The target is a YlxR domain-containing protein from Bacillota.

Target sequence, possibly a single domain: MIKKEKRIPLRKCTICGEHKDKFNLIRVVKNKDEGISVDLTYKKNGRGAYICKSMECYEKAKKSSRLKNALQSNIDEKIYEKIKEIIMNS

Starting nanobody, numbered sequentially along the chain: EVQLVESGGGVVQPGGSLRLSCAASGFTFSSYIMAWYRQAAGIERELIASIYLSGDADYVDSVKGRFTISRDNSENTMYLQMNSLRAEDTGLYYCARVNVARPGHDYWGQGTLVTVSS

In silico complex, binder last:
Amino acid sequence: MIKKEKRIPLRKCTICGEHKDKFNLIRVVKNKDEGISVDLTYKKNGRGAYICKSMECYEKAKKSSRLKNALQSNIDEKIYEKIKEIIMNS
Amino acid sequence: EVQLVESGGGVVQPGGSLRLSCAASGFTFSSYIMAWYRQAAGIERELIASIYLSGDADYVDSVKGRFTISRDNSENTMYLQMNSLRAEDTGLYYCARVNVARPGHDYWGQGTLVTVSS
């Protein structure tokens, strides 16, 4: 059987450093006009940071400055709540 | 069976308003992130608004300030209030149940047509 597809691009989790298919990570994007938002489409313009769909990475993200540093912006608590909702509904 | 039924579309003049509804059944509505997509002719569907379980919403820039997404979990219904409509808002509007486990595999309704006359 020919293995014909490929390949969802890999991205590195900002928190734990693991590389995963981008759809297995949560994308948080800094967009010039919208600011910081969770990107449910993986297509929003802007620099993205990626986080595992796991409570472990979520908890580490909340306790650290890693997401803030990756996006060079303060991260509203509502962003973390949206990440948690995604994890709990995955 | 999951069902999403959009309504409220129609023909409206630029600057006008419409309110879209999405009636949901066949699943626990309050447990899902819900969204509105739109599709103009010849273009891929684009997500324009999403609403989280908490009631928090996100919008694409082109509709921010003009559109308001909301949900009524007791009625299993999501809404999109569209104000200050423009010709570029013309398109087919879809209600979606967001699939966070498999992005790109959301469940959509049939769509409701919005035409903003020029």
């Amino acid at each position: 059987m020919i293995k014909k597809e490929k390949r969802i691009p890999l991205r590195k989790c900002t928190i734990c450093g693991e590389h995963k298919d981008k759809f297995n990570l949560i994308r948080v994007v800094k967009n010039k006009d919208e600011g910081i938002s969770v990107d449910l489409t993986y297509k929003k313009n802007g620099r993205g940071a990626y986080i595992c769909k796991s409570m472990e990475c979520y908890e580490k993200a909340k306790k650290s400055s890693r997401l803030k540093n990756a996006l060079q912006s303060n991260i509203d608590e509502k962003i973390y709540e949206k990440i948690k909702e995604i994890i709990m509904n995955s | 069976e999951v069902q999403l039924v959009e309504s409220g579309g129609g023909v409206v003049q630029p600057g006008g308003s419409l309110r879209l509804s999405c009636a949901a059944s066949g699943f626990t509505f309050s447990s899902y992130i819900m969204a509105w997509y739109r599709q103009a002719a010849g273009i891929e569907r684009e997500l324009i608004a999403s609403i989280y379980l908490s009631g928090d919403a996100d919008y694409v820039d082109s509709v921010k300030g003009r559109f308001t997404i909301s949900r009524d979990n007791s009625e299993n219904t999501m809404y999109l209030q569209m104000n200050s409509l423009r010709a570029e808002d013309t398109g087919l509007y879809y209600c979606a149940r967001v699939n966070v486990a498999r992005p790109g595999h959301d469940y959509w309704g049939q769509g409701t047509l919005v035409t903003v006359s020029s």

All structures and outcomes here are computed predictions, not laboratory measurements.

Problem: Binder S50 grazes target L40, and binder P103 rests on target F23 and Y42. Could S50->L + P103->L boost affinity?

Solution: No, predicted binding drops sharply, so the starting design remains the baseline. No reliable pose emerges. Either leucine may crowd the interface, but this step cannot separate them.

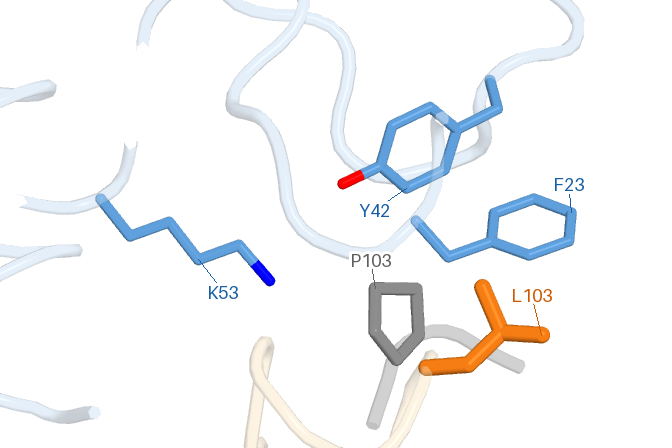
P103->L beside target F23, Y42 and K53, with the old side chain gray, the new one orange and target residues blue. Each close-up shows one of several predicted models, with close polar atoms joined by dashes; some don't hold up in repeat predictions, and the text doesn't count them.

Problem: Binder V100 packs against target I86 and N89 and makes a backbone hydrogen bond with target K53. Tighter or looser binding after V100->S?

Solution: Looser, as modelled. The hydrogen bond survives but the packing goes, probably because serine is too small and polar to replace valine's methyl groups.

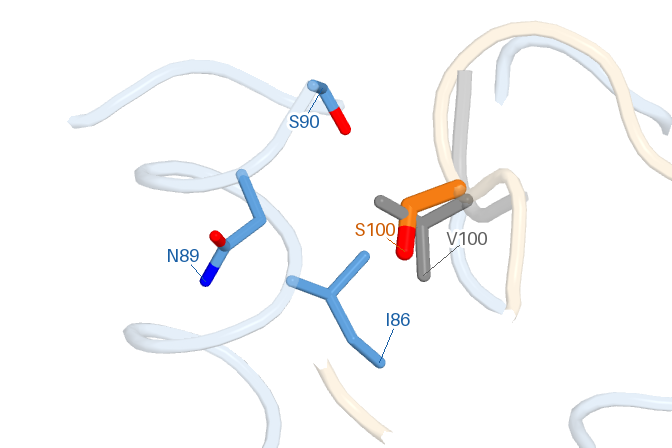
V100->S beside target I86, N89 and S90.

Problem: Binder L53 makes a backbone hydrogen bond with target E85. Does L53->I outperform the baseline?

Solution: It does in the prediction, and becomes the new baseline. Isoleucine keeps the bond and also packs against E85. Branching closer to the backbone may put its carbons within reach.

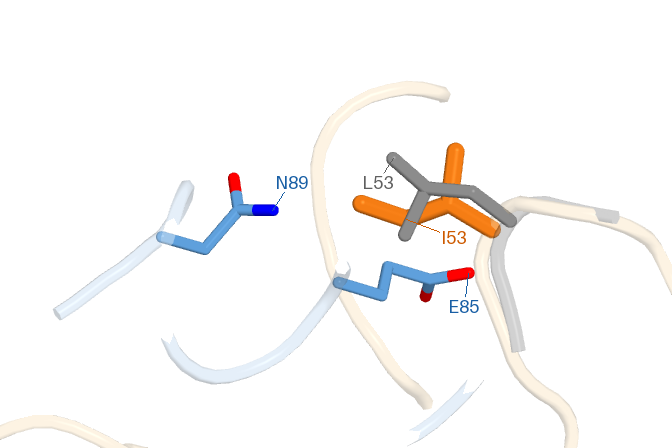
L53->I beside target E85 and N89.

Problem: Binder S31 brushes target N89, while binder P103 lies against target F23 and Y42. Is binding impaired by S31->R + P103->A?

Solution: Yes, predicted binding is impaired. Both positions keep their partners, so the contacts do not explain it. Losing proline's rigidity could matter, but so could adding arginine.

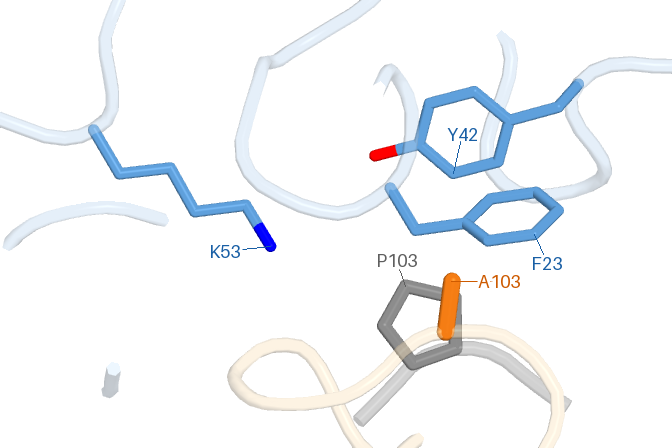
P103->A beside target F23, Y42 and K53.

Problem: Binder D58 forms a salt bridge with target K82, and binder A101 touches target S90. Could D58->E + A101->S strengthen binding?

Solution: No, binding is expected to weaken. Both contacts persist, and glutamate even adds packing on K82 and a hydrogen bond to target V38's backbone. Its flexibility, or serine's polarity, may outweigh those gains.

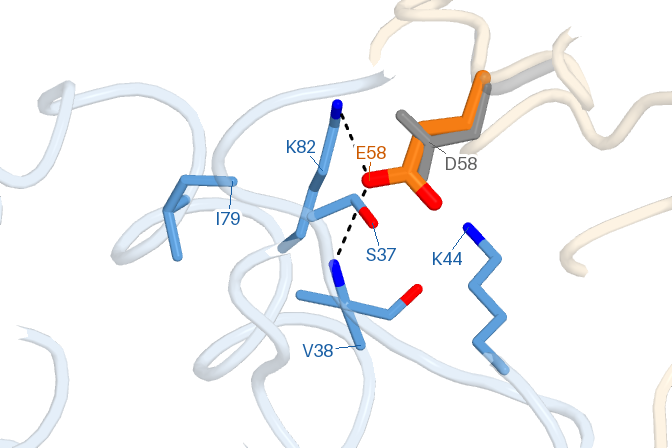
D58->E beside target S37, V38, K44, I79 and K82.

Problem: Binder V100 still sits against target I86 and N89. Tighter or looser after V100->Q?

Solution: Much looser, by prediction. Only the backbone bond to target K53 remains. A longer polar side chain loses the same packing as serine, suggesting that this spot prefers a compact, nonpolar one.

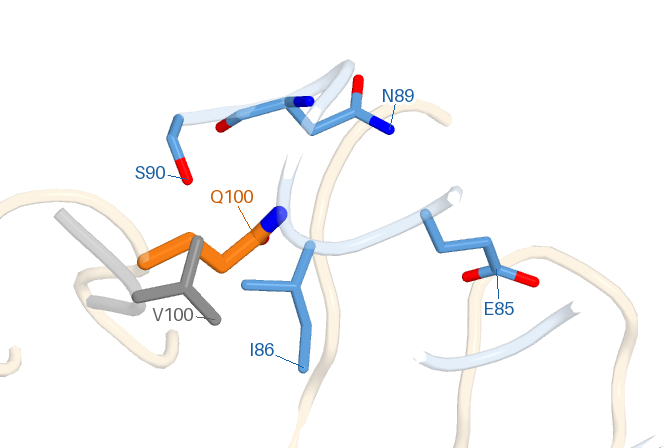
V100->Q beside target E85, I86, N89 and S90.

Problem: Binder I33 only skims target L40, E85 and I86. Does I33->M beat the baseline?

Solution: No, its computed binding is far weaker. Methionine does pack against L40, so the contacts leave the loss unexplained. Isoleucine's branched shape may help support the neighbouring binder loops.

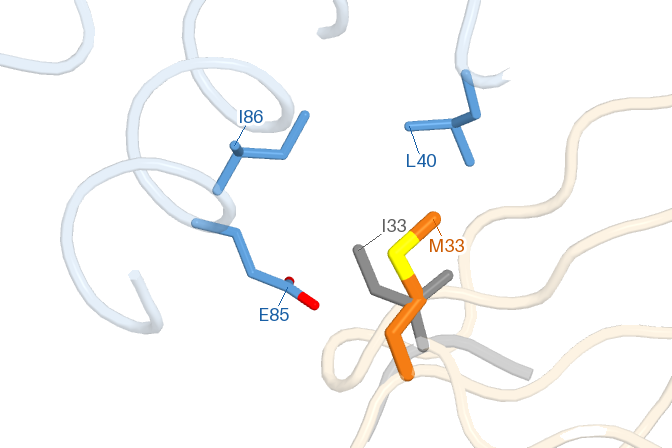
I33->M beside target L40, E85 and I86.

Problem: Binder I53 leans on target E85, while binder D106 has no steady target partner. Is binding impaired by I53->L + D106->H?

Solution: Yes, severely in the prediction. Leucine keeps the backbone bond but loses the E85 packing, although binder V100 gains contact with target S90. Undoing the earlier gain probably contributes, and histidine's share is unknown.

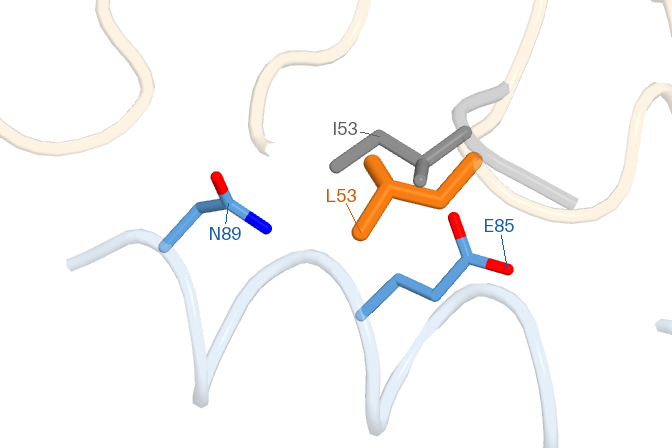
I53->L beside target E85 and N89.

Problem: Binder S50 hardly reaches target L40, and binder D106 makes no lasting contact. Could S50->D + D106->N boost affinity?

Solution: Yes, predicted binding improves, and both swaps join the baseline. D50 packs against L40, while N106 still lacks a steady partner. The closer fit may help, as may relocating a negative charge, but neither swap can be credited alone.

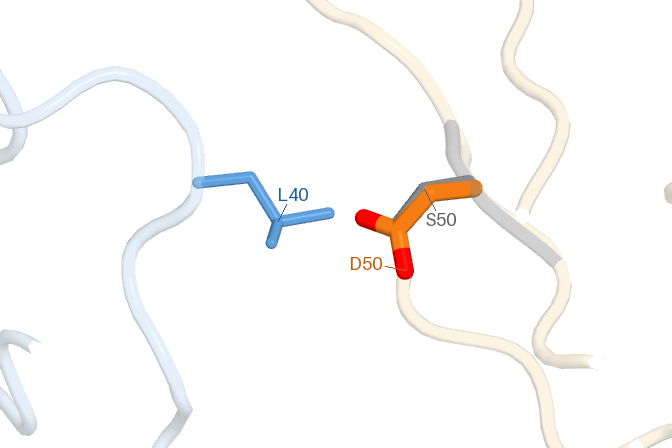
S50->D beside target L40.

Problem: Binder I33 makes only glancing contact around target L40, E85 and I86. Tighter or looser after I33->R?

Solution: Far looser, as predicted, with no dependable pose. A long, charged side chain probably fits poorly beside the hydrophobic L40 and I86, even with acidic E85 nearby.

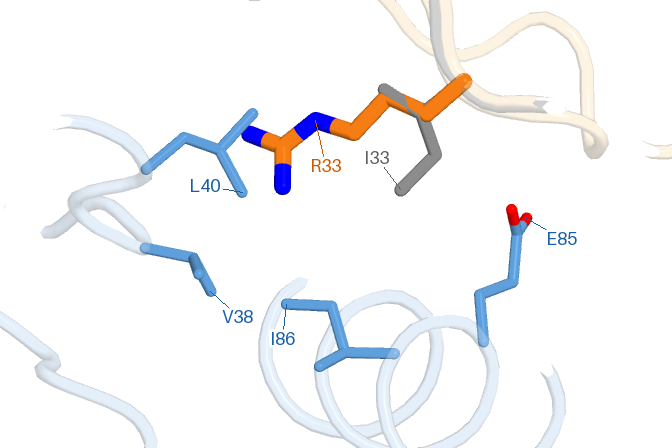
I33->R, laid onto the earlier design's pose, beside target V38, L40, E85 and I86.

Problem: Binder D50 meets target L40, and binder I53 packs and hydrogen-bonds with target E85. Does D50->M + I53->H outperform the baseline?

Solution: No, modelled binding falls far short, and the binder's placement becomes uncertain. Methionine may be too long, or histidine's ring may fit poorly against E85.

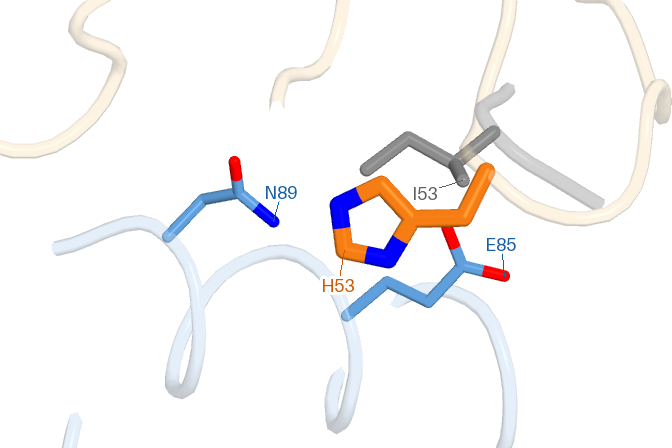
I53->H beside target E85 and N89.

Problem: Binder Y52 now lies against target K82, E85 and I86. Is binding impaired by Y52->W?

Solution: Not at all; predicted binding is enhanced, and W52 enters the baseline. Tryptophan keeps those partners and also reaches target V38 and L40, its larger ring plausibly covering more hydrophobic surface. Binder V98 also gains packing on L40. Binder D56 adds packing and a salt bridge with K82, and no longer sits close to the like charge of target E81.

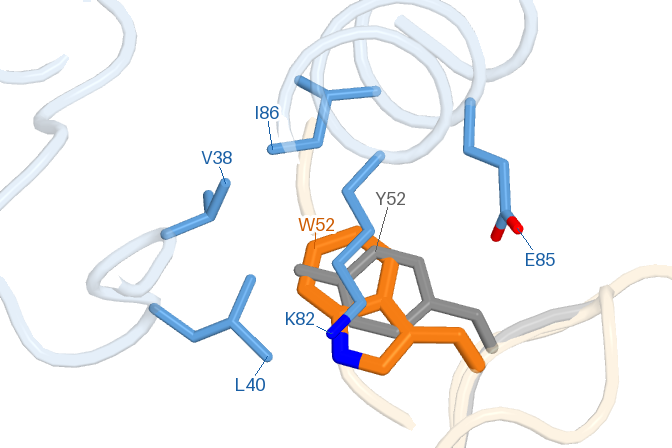
Y52->W beside target V38, L40, K82, E85 and I86.

Problem: Binder D58 pairs its charge with target K82. Could D58->Y strengthen binding?

Solution: No, it is expected to reduce binding. Tyrosine contacts target E34, S37 and K44, but the salt bridge disappears, as does binder S54's backbone bond to target E85. The new packing apparently cannot repay those losses.

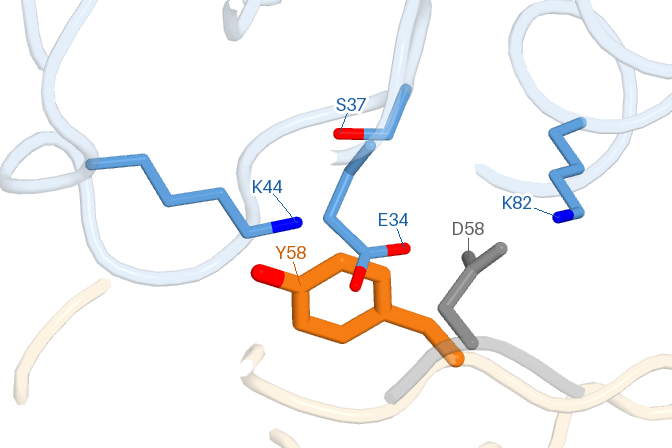
D58->Y beside target E34, S37, K44 and K82.

Problem: Binder I53 rests on target E85, and binder D56 forms salt bridges with target K78 and K82. Tighter or looser after I53->E + D56->Y?

Solution: Much looser in the prediction, which finds no trustworthy pose. Both swaps are suspect: glutamate could repel E85, and tyrosine removes the charge that pairs with the lysines.

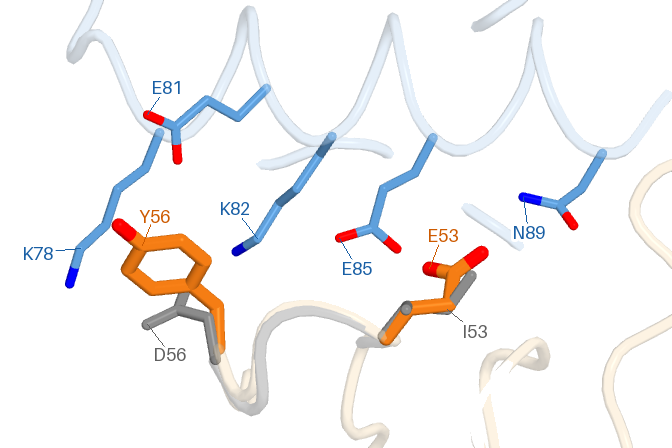
I53->E + D56->Y, laid onto the earlier design's pose, beside target K78, E81, K82, E85 and N89.

Problem: Binder I33 brushes target L40 and E85, while binder V100 nestles against target I86 and N89. Does I33->Y + V100->I beat the baseline?

Solution: No, computed binding is much weaker. Y33 packs against L40 and I86, but I100 keeps only the backbone bond to target K53. Elsewhere in the binder, D50 loses L40, I53 shifts its packing from E85 to N89, D56 loses its bridge to target K82, and D61 nears the like-charged target E34. The added bulk seems to push the interface out of register, though neither swap is isolated.

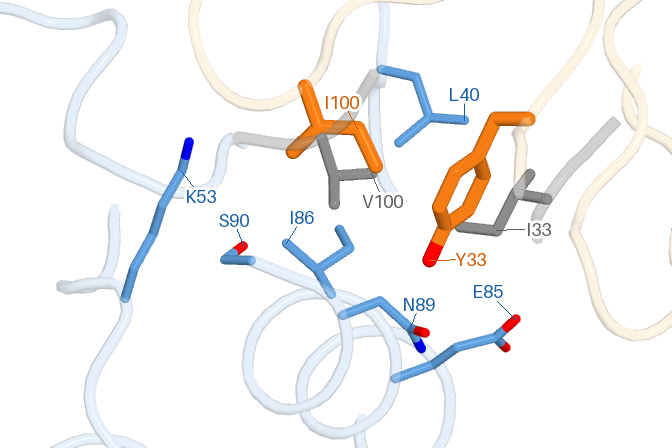
I33->Y + V100->I beside target L40, K53, E85, I86, N89 and S90.

Problem: Binder S31 lightly touches target N89. Is binding impaired by S31->I?

Solution: No, predicted binding stays about level, and the baseline keeps serine. Isoleucine makes the same faint contact, so this position probably lies too far out for a hydrophobic group to help.

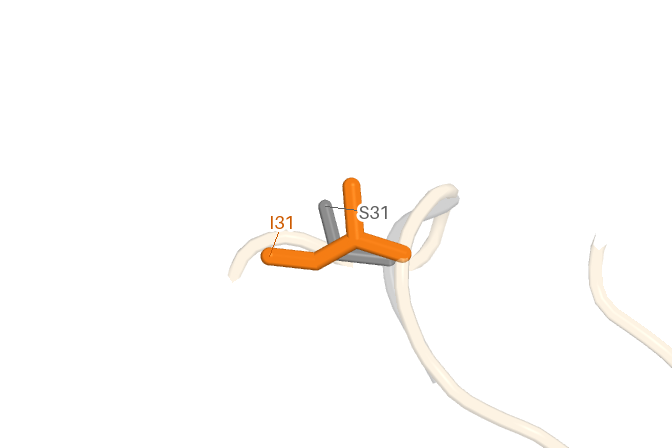
S31->I, with no target residue close enough to be drawn.

Problem: Binder V100 fits against target I86 and N89. Could V100->W boost affinity?

Solution: No, modelled binding falls steeply. Tryptophan keeps the backbone bond to target K53 and contacts target L40, Y42 and I86, but gives up N89, while binder A101 loses target S90. The large ring probably displaces the loop.

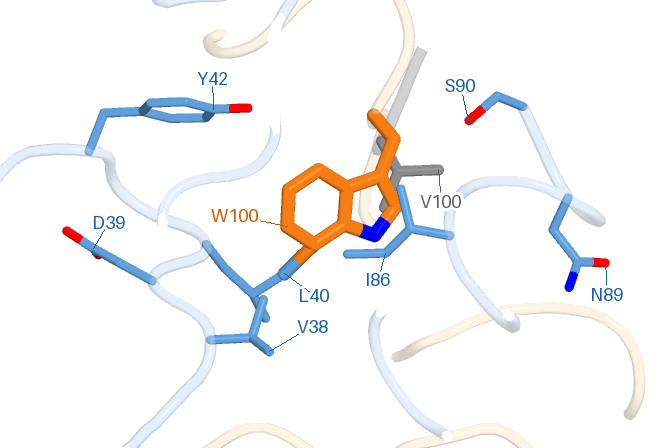
V100->W beside target V38, D39, L40, Y42, I86, N89 and S90.

The best design carries S50->D + Y52->W + L53->I + D106->N. It is predicted to bind far better than the start, with a confidently modelled interface.

Final sequence: EVQLVESGGGVVQPGGSLRLSCAASGFTFSSYIMAWYRQAAGIERELIADIWISGDADYVDSVKGRFTISRDNSENTMYLQMNSLRAEDTGLYYCARVNVARPGHNYWGQGTLVTVSS

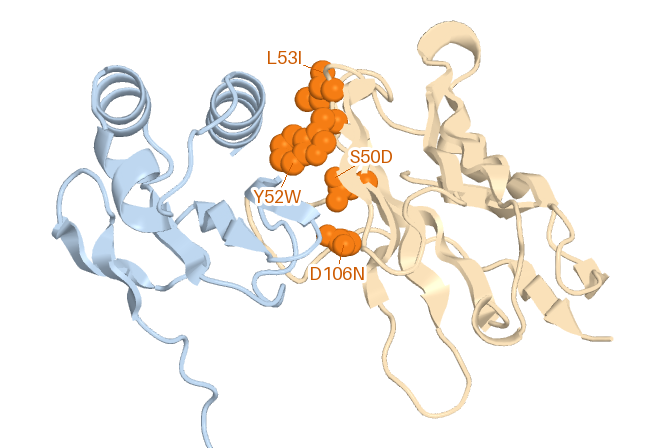
The final complex, with the target pale blue, the binder pale orange and side chains that differ from the start as orange spheres.

The predictions favor a binder whose CDR2 loop matches the target's helix in both shape and charge. Tryptophan at 52 spans target V38, L40, K82, E85 and I86. Isoleucine at 53 packs against E85, which also takes backbone bonds from binder positions 53 and 54. Aspartate at 56 pairs with target K78 and K82, and aspartate at 58 with K82. Binder D50, against target L40, is favored together with N106.

In CDR3, the predictions favor compact valine at 100 against target I86 and N89. The best design also retains alanine at 101 on target S90 and proline at 103 on target F23 and Y42, though neither is tested alone.

They disfavor polar or bulky side chains at binder position 100, replacing I33 with something longer or larger, and losing the charge at 58. Paired swaps suggest similar caution with large hydrophobic residues at 50, an acid at 53 and an uncharged residue at 56. Added contacts seem most useful when the existing packing and salt bridges stay in place.